Researcher: The target is an NrdH-like glutaredoxin from an unclassified Caudoviricetes phage, possibly just one domain of it: MGNTTLLSQPGCGSCVFVKRAFSEKNVPLEVVNIRVDAEAFGWMQERELKSTPVLIYEDGTFTQNTEEMYQYAEANKQ

The starting nanobody, numbered sequentially, is: QVQLQESGGGLVQAGGSLRLSCAASGYSSVLDLMGWYRQAPGKEREFVAAIDSDGDTEYADSVKGRFTISRDNAKNTVYLQMNSLKPEDTAVYYCAALDFDGGVRFYWGQGTQVTVSS

Predicted structure:
């Protein structure tokens, strides 16, 4: 299981594109639905993040920039 | 380089229908995920629908049951059939595609205006 996490939710169209990129490149990704995961939702509230996707890296840093997410998938392809 | 060209936009009365098309060119491999976003004045661009090369679809809740996405894989062209249009659907509609040739690349089209009058 990969150590990167994608914060997602129903209706998140960009999340669909990001998940597809990771799947195509066989890059491990844990997907978390913030509508049912209160800790993930709280994590976003603490940081005043208002939209998904959010990609959280192994070291706990994160990005909301989907171009960075696509570049990450390409760089870590398996 | 992938280029996306939308067509089919226009002015329509509420309750009416439009069909948008998006033709892809400049690709050297099969485009996988293609879709549509829209942007109303003063709002962020929002997801509408997506379809992959196997024909699996995803829709925003606000358009389910009214909009249908489809594609022609031989032409790498995606379509959006929009029925039961409402004034709230007024926006610039953008085609989007994810391409994996030479790296993971995401592309936008130029946009086509859809205006729904009441």
């Amino acid at each position: 299981m990969g150590n990167t996490t994608l914060l997602s939710q129903p209706g998140c169209g960009s999340c669909v594109f990001v998940k597809r990129a990771f799947s195509e490149k066989n890059v491990p990704l844990e997907v978390v639905n913030i509508r049912v995961d209160a800790e993930a939702f709280g994590w976003m509230q603490e940081r005043e993040l208002k939209s998904t996707p959010v990609l959280i890296y192994e070291d706990g840093t994160f990005t909301q920039n989907t171009e960075e997410m696509y570049q990450y998938a390409e760089a870590n392809k398996q | 380089q992938v280029q996306l060209q939308e067509s089919g936009g226009g002015l329509v009365q509420a309750g009416g229908s439009l069909r948008l098309s998006c033709a892809a060119s400049g690709y050297s491999s099969v485009l996988d995920l293609m879709g549509w976003y829209r942007q109303a004045p003063g709002k962020e661009r929002e997801f509408v629908a997506a379809i992959d090369s196997d024909g699996d679809t995803e829709y925003a809740d606000s358009v389910k049951g009214r909009f249908t996405i489809s594609r022609d894989n031989a032409k790498n062209t995606v379509y959006l059939q929009m029925n039961s249009l409402k004034p709230e659907d007024t926006a610039v509609y953008y085609c989007a595609a994810l391409d994996f040739d030479g790296g993971v690349r995401f592309y936008w089209g130029q946009g086509t205006q859809v205006t729904v009058s009441s």

Modeller: All structures and binding changes here are computed, and none is confirmed by measurement.

Researcher: How would binding shift if the nanobody took on Glu58Leu/Phe106Lys?

Modeller: It is predicted to weaken sharply. Glu58 in CDR2 rests on target Val16, and Phe106 in CDR3 on target Phe17 and Tyr70. The variant has no reliable placement, but a charged lysine plausibly suits that aromatic patch poorly.

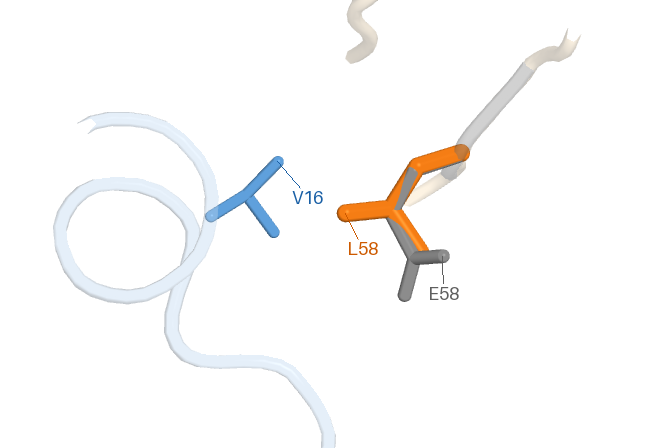
Glu58Leu overlaid on the earlier pose near target Val16, with old side chains gray, new ones orange and target residues blue. Dashes in these pictures mark polar contacts in a single prediction; the discussion ignores those that don't recur across predictions.

Researcher: Is Asp32Tyr/Leu98Phe an upgrade or a downgrade?

Modeller: A large predicted downgrade, with an uncertain pose. Tyrosine cannot keep the salt bridge from CDR1's Asp32 to target Arg20. Leu98 in CDR3 nestles against target Phe17, Arg20, Ala21 and Tyr70, where a ring may not fit.

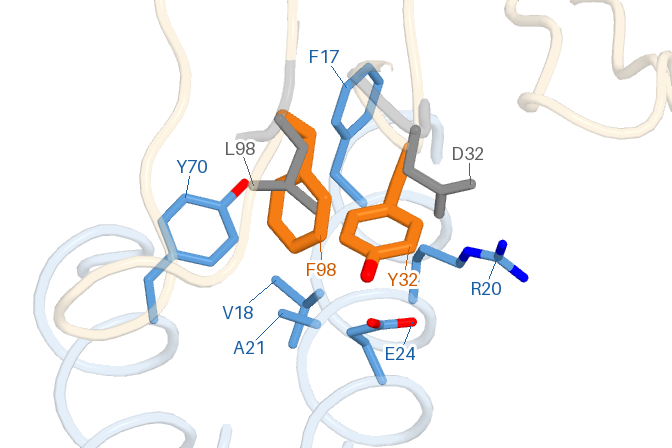
Asp32Tyr/Leu98Phe overlaid near target Phe17, Arg20, Glu24 and Tyr70.

Researcher: With Met34Tyr/Leu98Phe, does the binder become less sticky?

Modeller: Yes, far less in the prediction, and it cannot be placed reliably. Met34 in CDR1 only grazes target Phe17. Leu98Phe recurs, so I suspect crowding there, though it is not isolated.

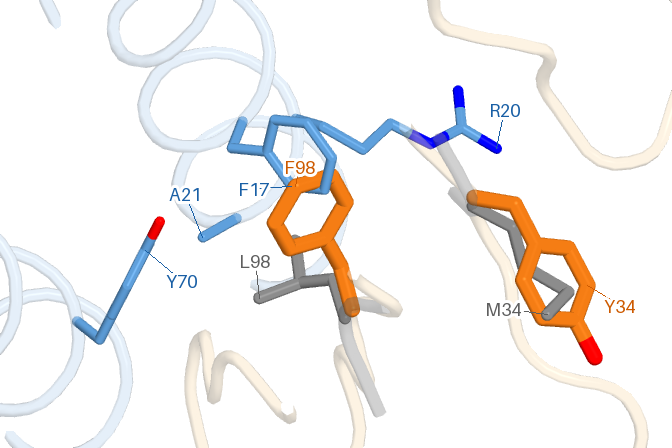
Met34Tyr/Leu98Phe overlaid near target Phe17, Arg20, Ala21 and Tyr70.

Researcher: Which way does affinity move with Asp52Ile/Ala97Ser/Phe100Trp?

Modeller: Downward, by prediction. Asp52 in CDR2 and Ala97 in CDR3 just brush the target, while CDR3's Phe100 lies on target Arg20, Ala21 and Glu24. Tryptophan may be too bulky for that helix face, but the new pose is doubtful.

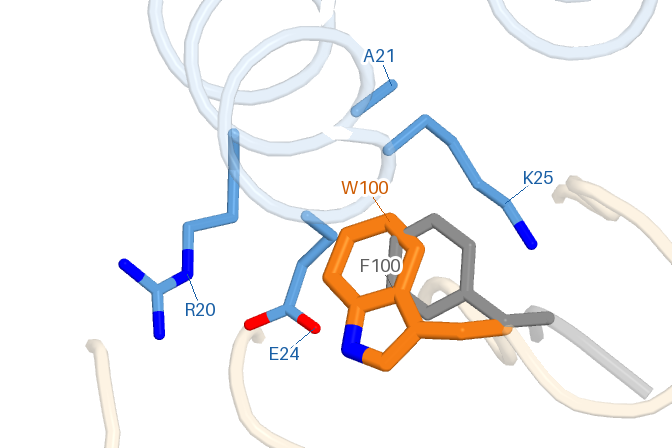
Phe100Trp beside target Arg20, Ala21, Glu24 and Lys25.

Researcher: Could Gly103Ala/Phe106Leu weaken the interaction?

Modeller: Yes, it is expected to. Gly103 in CDR3 hardly reaches target Glu74, and leucine removes the ring lying against target Phe17 and Tyr70. With no trustworthy pose, lost aromatic packing is only an inference. The starting design remains the running best.

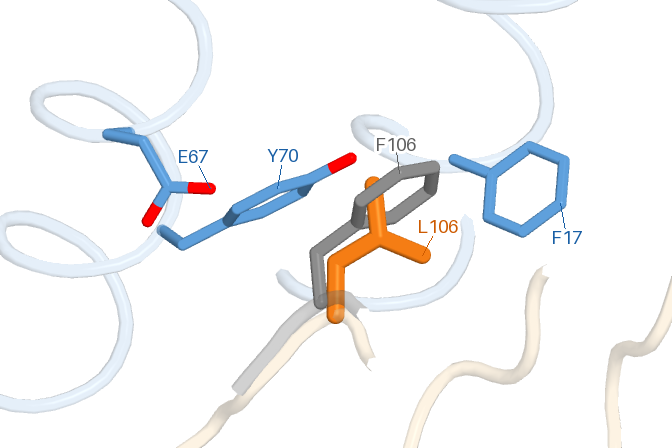
Phe106Leu beside target Phe17 and Tyr70.

Researcher: How would binding shift with Leu33Met/Asp52Pro?

Modeller: It is predicted to strengthen, making this the running best. Met33 in CDR1 keeps leucine's contacts with target Val16, Phe17 and Arg20, and Pro52 stays peripheral. Binder Asp54 gains a salt bridge to Arg20, although binder Leu98 loses touch with Arg20 and Ala21. Proline may shape CDR2 to favor that bridge, but neither mutation earns the credit alone.

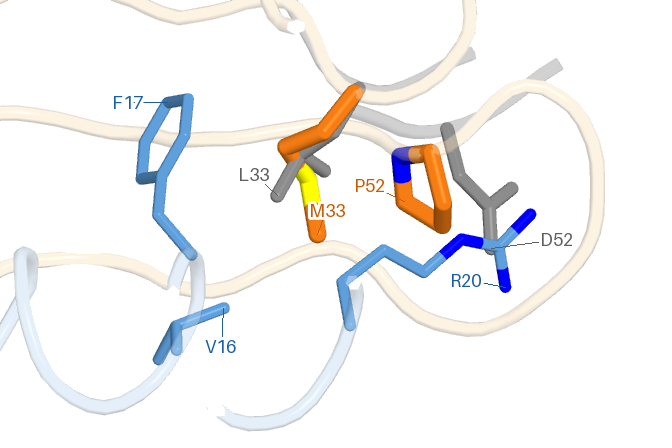
Leu33Met/Asp52Pro beside target Val16, Phe17 and Arg20.

Researcher: Is Asp32Gln/Gly103Ala/Phe106Val an upgrade or a downgrade?

Modeller: A steep computed downgrade, with no dependable pose. Glutamine gives up the charge pairing with target Arg20, Ala103 may restrict the loop, and valine probably covers less of target Phe17 and Tyr70.

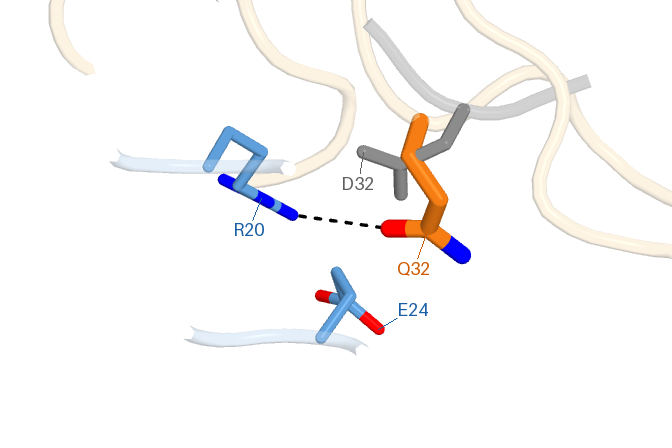
Asp32Gln beside target Arg20 and Glu24.

Researcher: Does Glu58Ile/Val104Ser/Phe106Tyr make the binder less sticky?

Modeller: Yes, much less, as modelled. Val104 in CDR3 sits against target Lys25, Tyr70 and Glu74, and serine offers less nonpolar surface. Tyr106 keeps a ring but adds a hydroxyl, while Ile58 removes an acid near target Val16. The pose is too uncertain to apportion blame.

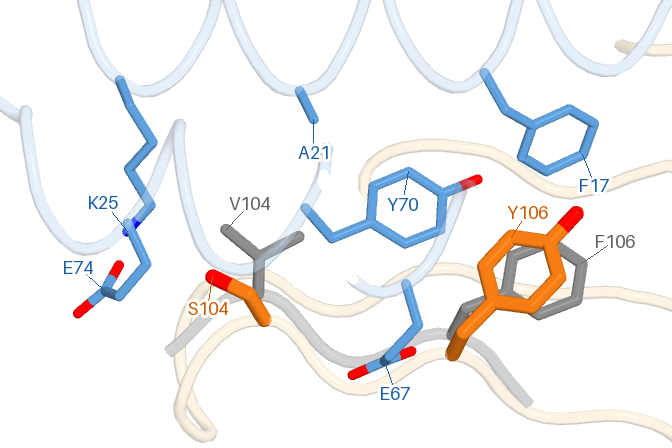
Val104Ser/Phe106Tyr overlaid near target Phe17, Lys25, Tyr70 and Glu74.

Researcher: Which way does affinity move with Met33Phe/Ser53Arg/Glu58Asp?

Modeller: Sharply downward in the prediction, leaving the placement unresolved. A rigid ring replaces flexible Met33 against target Val16, Phe17 and Arg20. CDR2's Ser53, which hydrogen-bonds to Arg20, becomes a like charge, and the acid at 58 shortens.

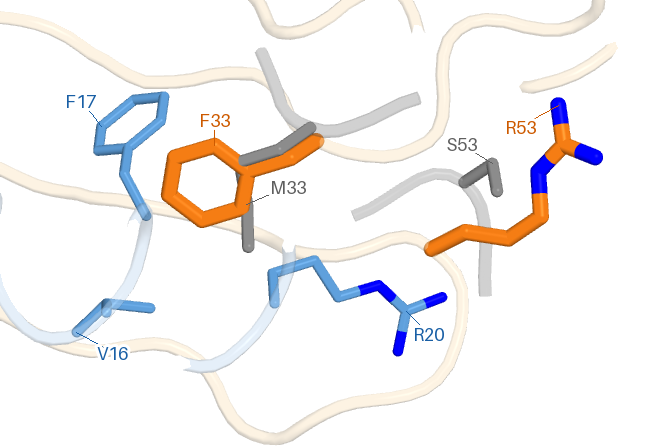
Met33Phe/Ser53Arg beside target Val16, Phe17 and Arg20.

Researcher: Could Ser53Arg/Glu58Asp alone weaken the interaction?

Modeller: Unlikely; it is predicted to strengthen it and becomes the running best. That singles out Met33Phe in the previous step, perhaps through crowding. Asp58 still meets target Val16, and binder Leu98 regains target Arg20. Yet Arg53 trades a hydrogen bond for a like charge near Arg20, so the contacts explain the gain poorly.

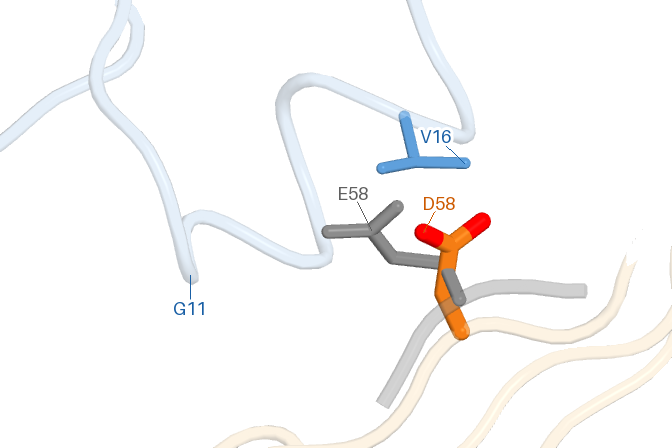
Glu58Asp beside target Gly11 and Val16.

Researcher: How would binding shift with Arg53Lys/Asp58Leu/Val104Leu?

Modeller: It is expected to weaken greatly. Lys53 only skims target Arg20, Leu58 stays on target Val16, and Leu104 adds target Ala21 and a backbone hydrogen bond to Glu74. Binder Met33 loses Val16, which hardly accounts for so large a drop.

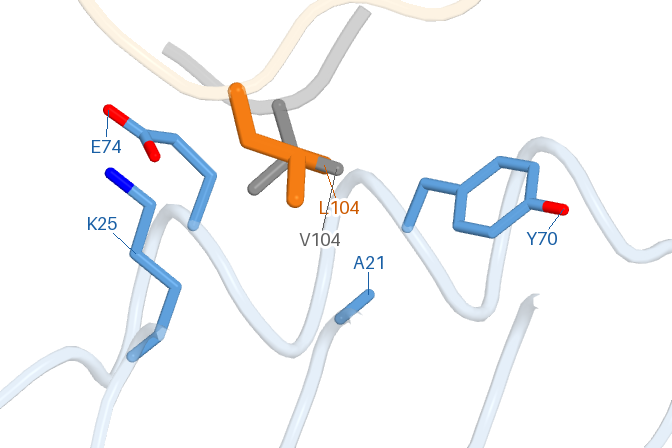
Val104Leu beside target Ala21, Lys25, Tyr70 and Glu74.

Researcher: Is Gly103Tyr/Phe106Met an upgrade or a downgrade?

Modeller: A major predicted downgrade. Tyr103 reaches target Gln71 and Glu74, and Met106 still meets Phe17 and Tyr70, but binder Leu98 loses target Arg20. Methionine may fill the patch less well than a ring, or losing glycine may strain the loop.

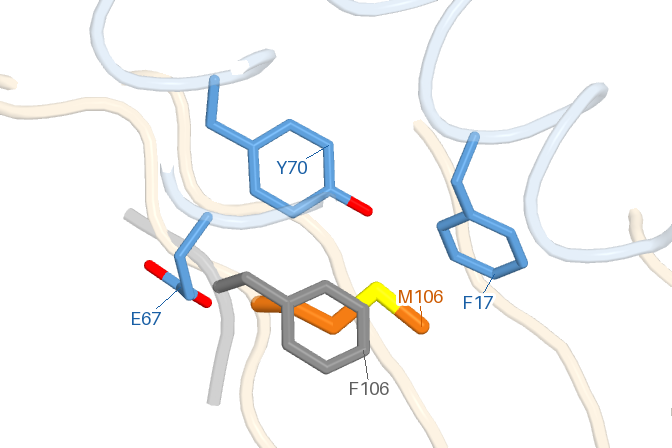
Phe106Met beside target Phe17 and Tyr70.

Researcher: Does Asp32Ser/Leu98Tyr/Phe106Leu make the binder less sticky?

Modeller: Yes, far less by prediction, with no settled pose. Serine gives up the salt bridge to target Arg20. Position 98 grows and 106 shrinks, possibly spoiling their shared fit against target Phe17 and Tyr70.

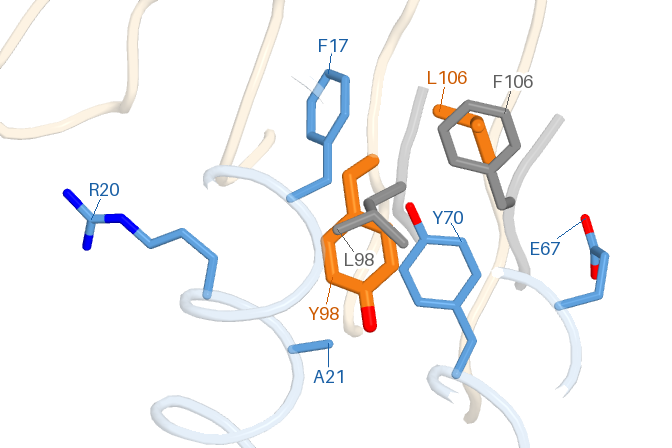
Leu98Tyr/Phe106Leu beside target Phe17, Arg20, Ala21 and Tyr70.

Researcher: Which way does affinity move with Asp32Ser/Phe100Ala/Asp101Glu?

Modeller: Upward in the prediction, giving a new running best. Ser32 swaps the salt bridge for hydrogen bonds to target Arg20 and Glu24. Ala100 drops target Arg20 and Ala21, keeps Glu24 and forms a backbone hydrogen bond to Lys25, while neighboring Glu101 makes no lasting contact. Binder Arg53 now pairs with Glu24, and framework Tyr37 exchanges its bond to target Ser14's side chain for one to Gly13's backbone. Less bulk and less acid near Glu24 may let the loops settle, though no mutation is isolated.

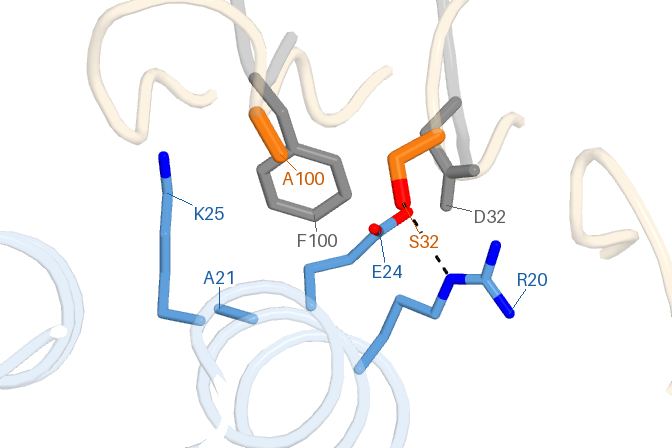
Asp32Ser/Phe100Ala beside target Arg20, Ala21, Glu24 and Lys25.

Researcher: Could Asp54Asn/Gly102Ile/Phe106Asn weaken the interaction?

Modeller: Yes, severely, as computed, and the pose becomes unreliable. Asn54 in CDR2 cannot form the salt bridge to target Arg20, and polar Asn106 probably suits target Phe17 and Tyr70 badly. Ile102 replaces a flexible CDR3 glycine at the rim, near target Glu74.

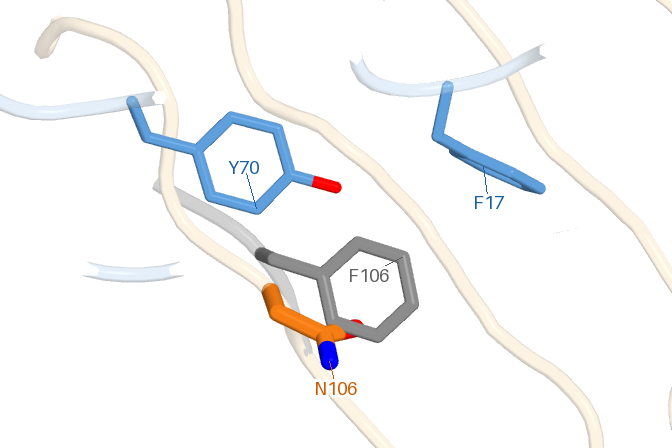
Phe106Asn overlaid near target Phe17 and Tyr70.

Researcher: How would binding shift with Met33Val/Met34His?

Modeller: It is predicted to weaken greatly. Val33 keeps target Phe17 and Arg20 but loses Val16, and His34 still only grazes Phe17. Binder Phe47, Ala50 and Pro52 gain packing, but Ser32 loses its hydrogen bonds to Arg20, and Tyr37 its bond to target Gly13. The shorter valine may let the interface slip.

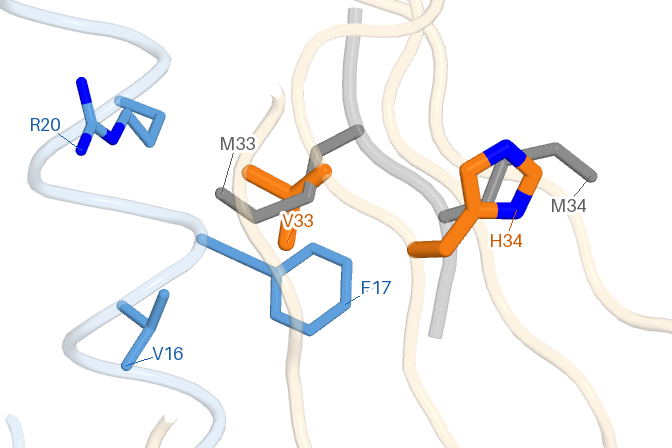
Met33Val/Met34His beside target Val16, Phe17 and Arg20.

Researcher: Is Gly102Tyr/Gly103Arg an upgrade or a downgrade?

Modeller: A predicted downgrade. Tyr102 merely brushes target Lys25, Glu74 and Lys77, and Arg103 leans on Glu74 without a salt bridge. Hydrogen bonds appear to target Ser14, Lys25 and Glu74, but binder Tyr37 loses target Gly13 and binder Ser32 loses its backbone bond to Arg20. The glycines may allow a better loop shape.

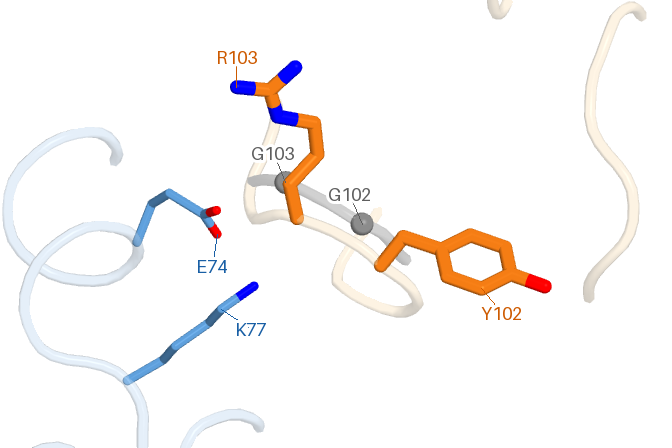
Gly102Tyr/Gly103Arg beside target Glu74 and Lys77.

Researcher: Which design is best overall?

Modeller: The one carrying Asp32Ser/Leu33Met/Asp52Pro/Ser53Arg/Glu58Asp/Phe100Ala/Asp101Glu, predicted to bind far better than the start, with a confident interface: QVQLQESGGGLVQAGGSLRLSCAASGYSSVLSMMGWYRQAPGKEREFVAAIPRDGDTDYADSVKGRFTISRDNAKNTVYLQMNSLKPEDTAVYYCAALDAEGGVRFYWGQGTQVTVSS

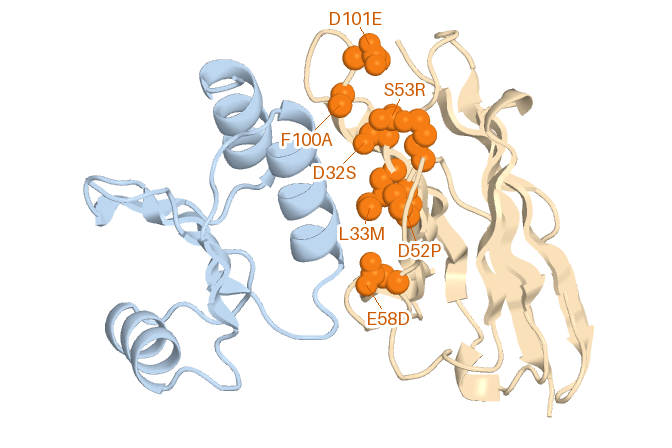
The final complex, target pale blue and binder pale orange, with mutated side chains as orange spheres.

Researcher: What does this target want from a binder?

Modeller: The predictions favor a closely fitted nonpolar core: binder Met33 on target Val16, Phe17 and Arg20, Leu98 and Phe106 on Phe17 and Tyr70, and Val104 on Lys25, Tyr70 and Glu74. Framework Tyr37 and Phe47 hold the region around target Gly13.

Around that core they favor complementary polar groups: binder Asp54 for target Arg20, Arg53 for Glu24, and a small hydrogen-bonding Ser32 for both. The best design also has a small residue at 100 and an acid at 58.

They disfavor a phenylalanine at 33, and every variant with a ring at 98, a nonpolar residue at 58, or a replacement for Phe106 or the glycines at 102 and 103 fares worse. Apart from Met33Phe, those mutations are never isolated, so the warnings are tentative.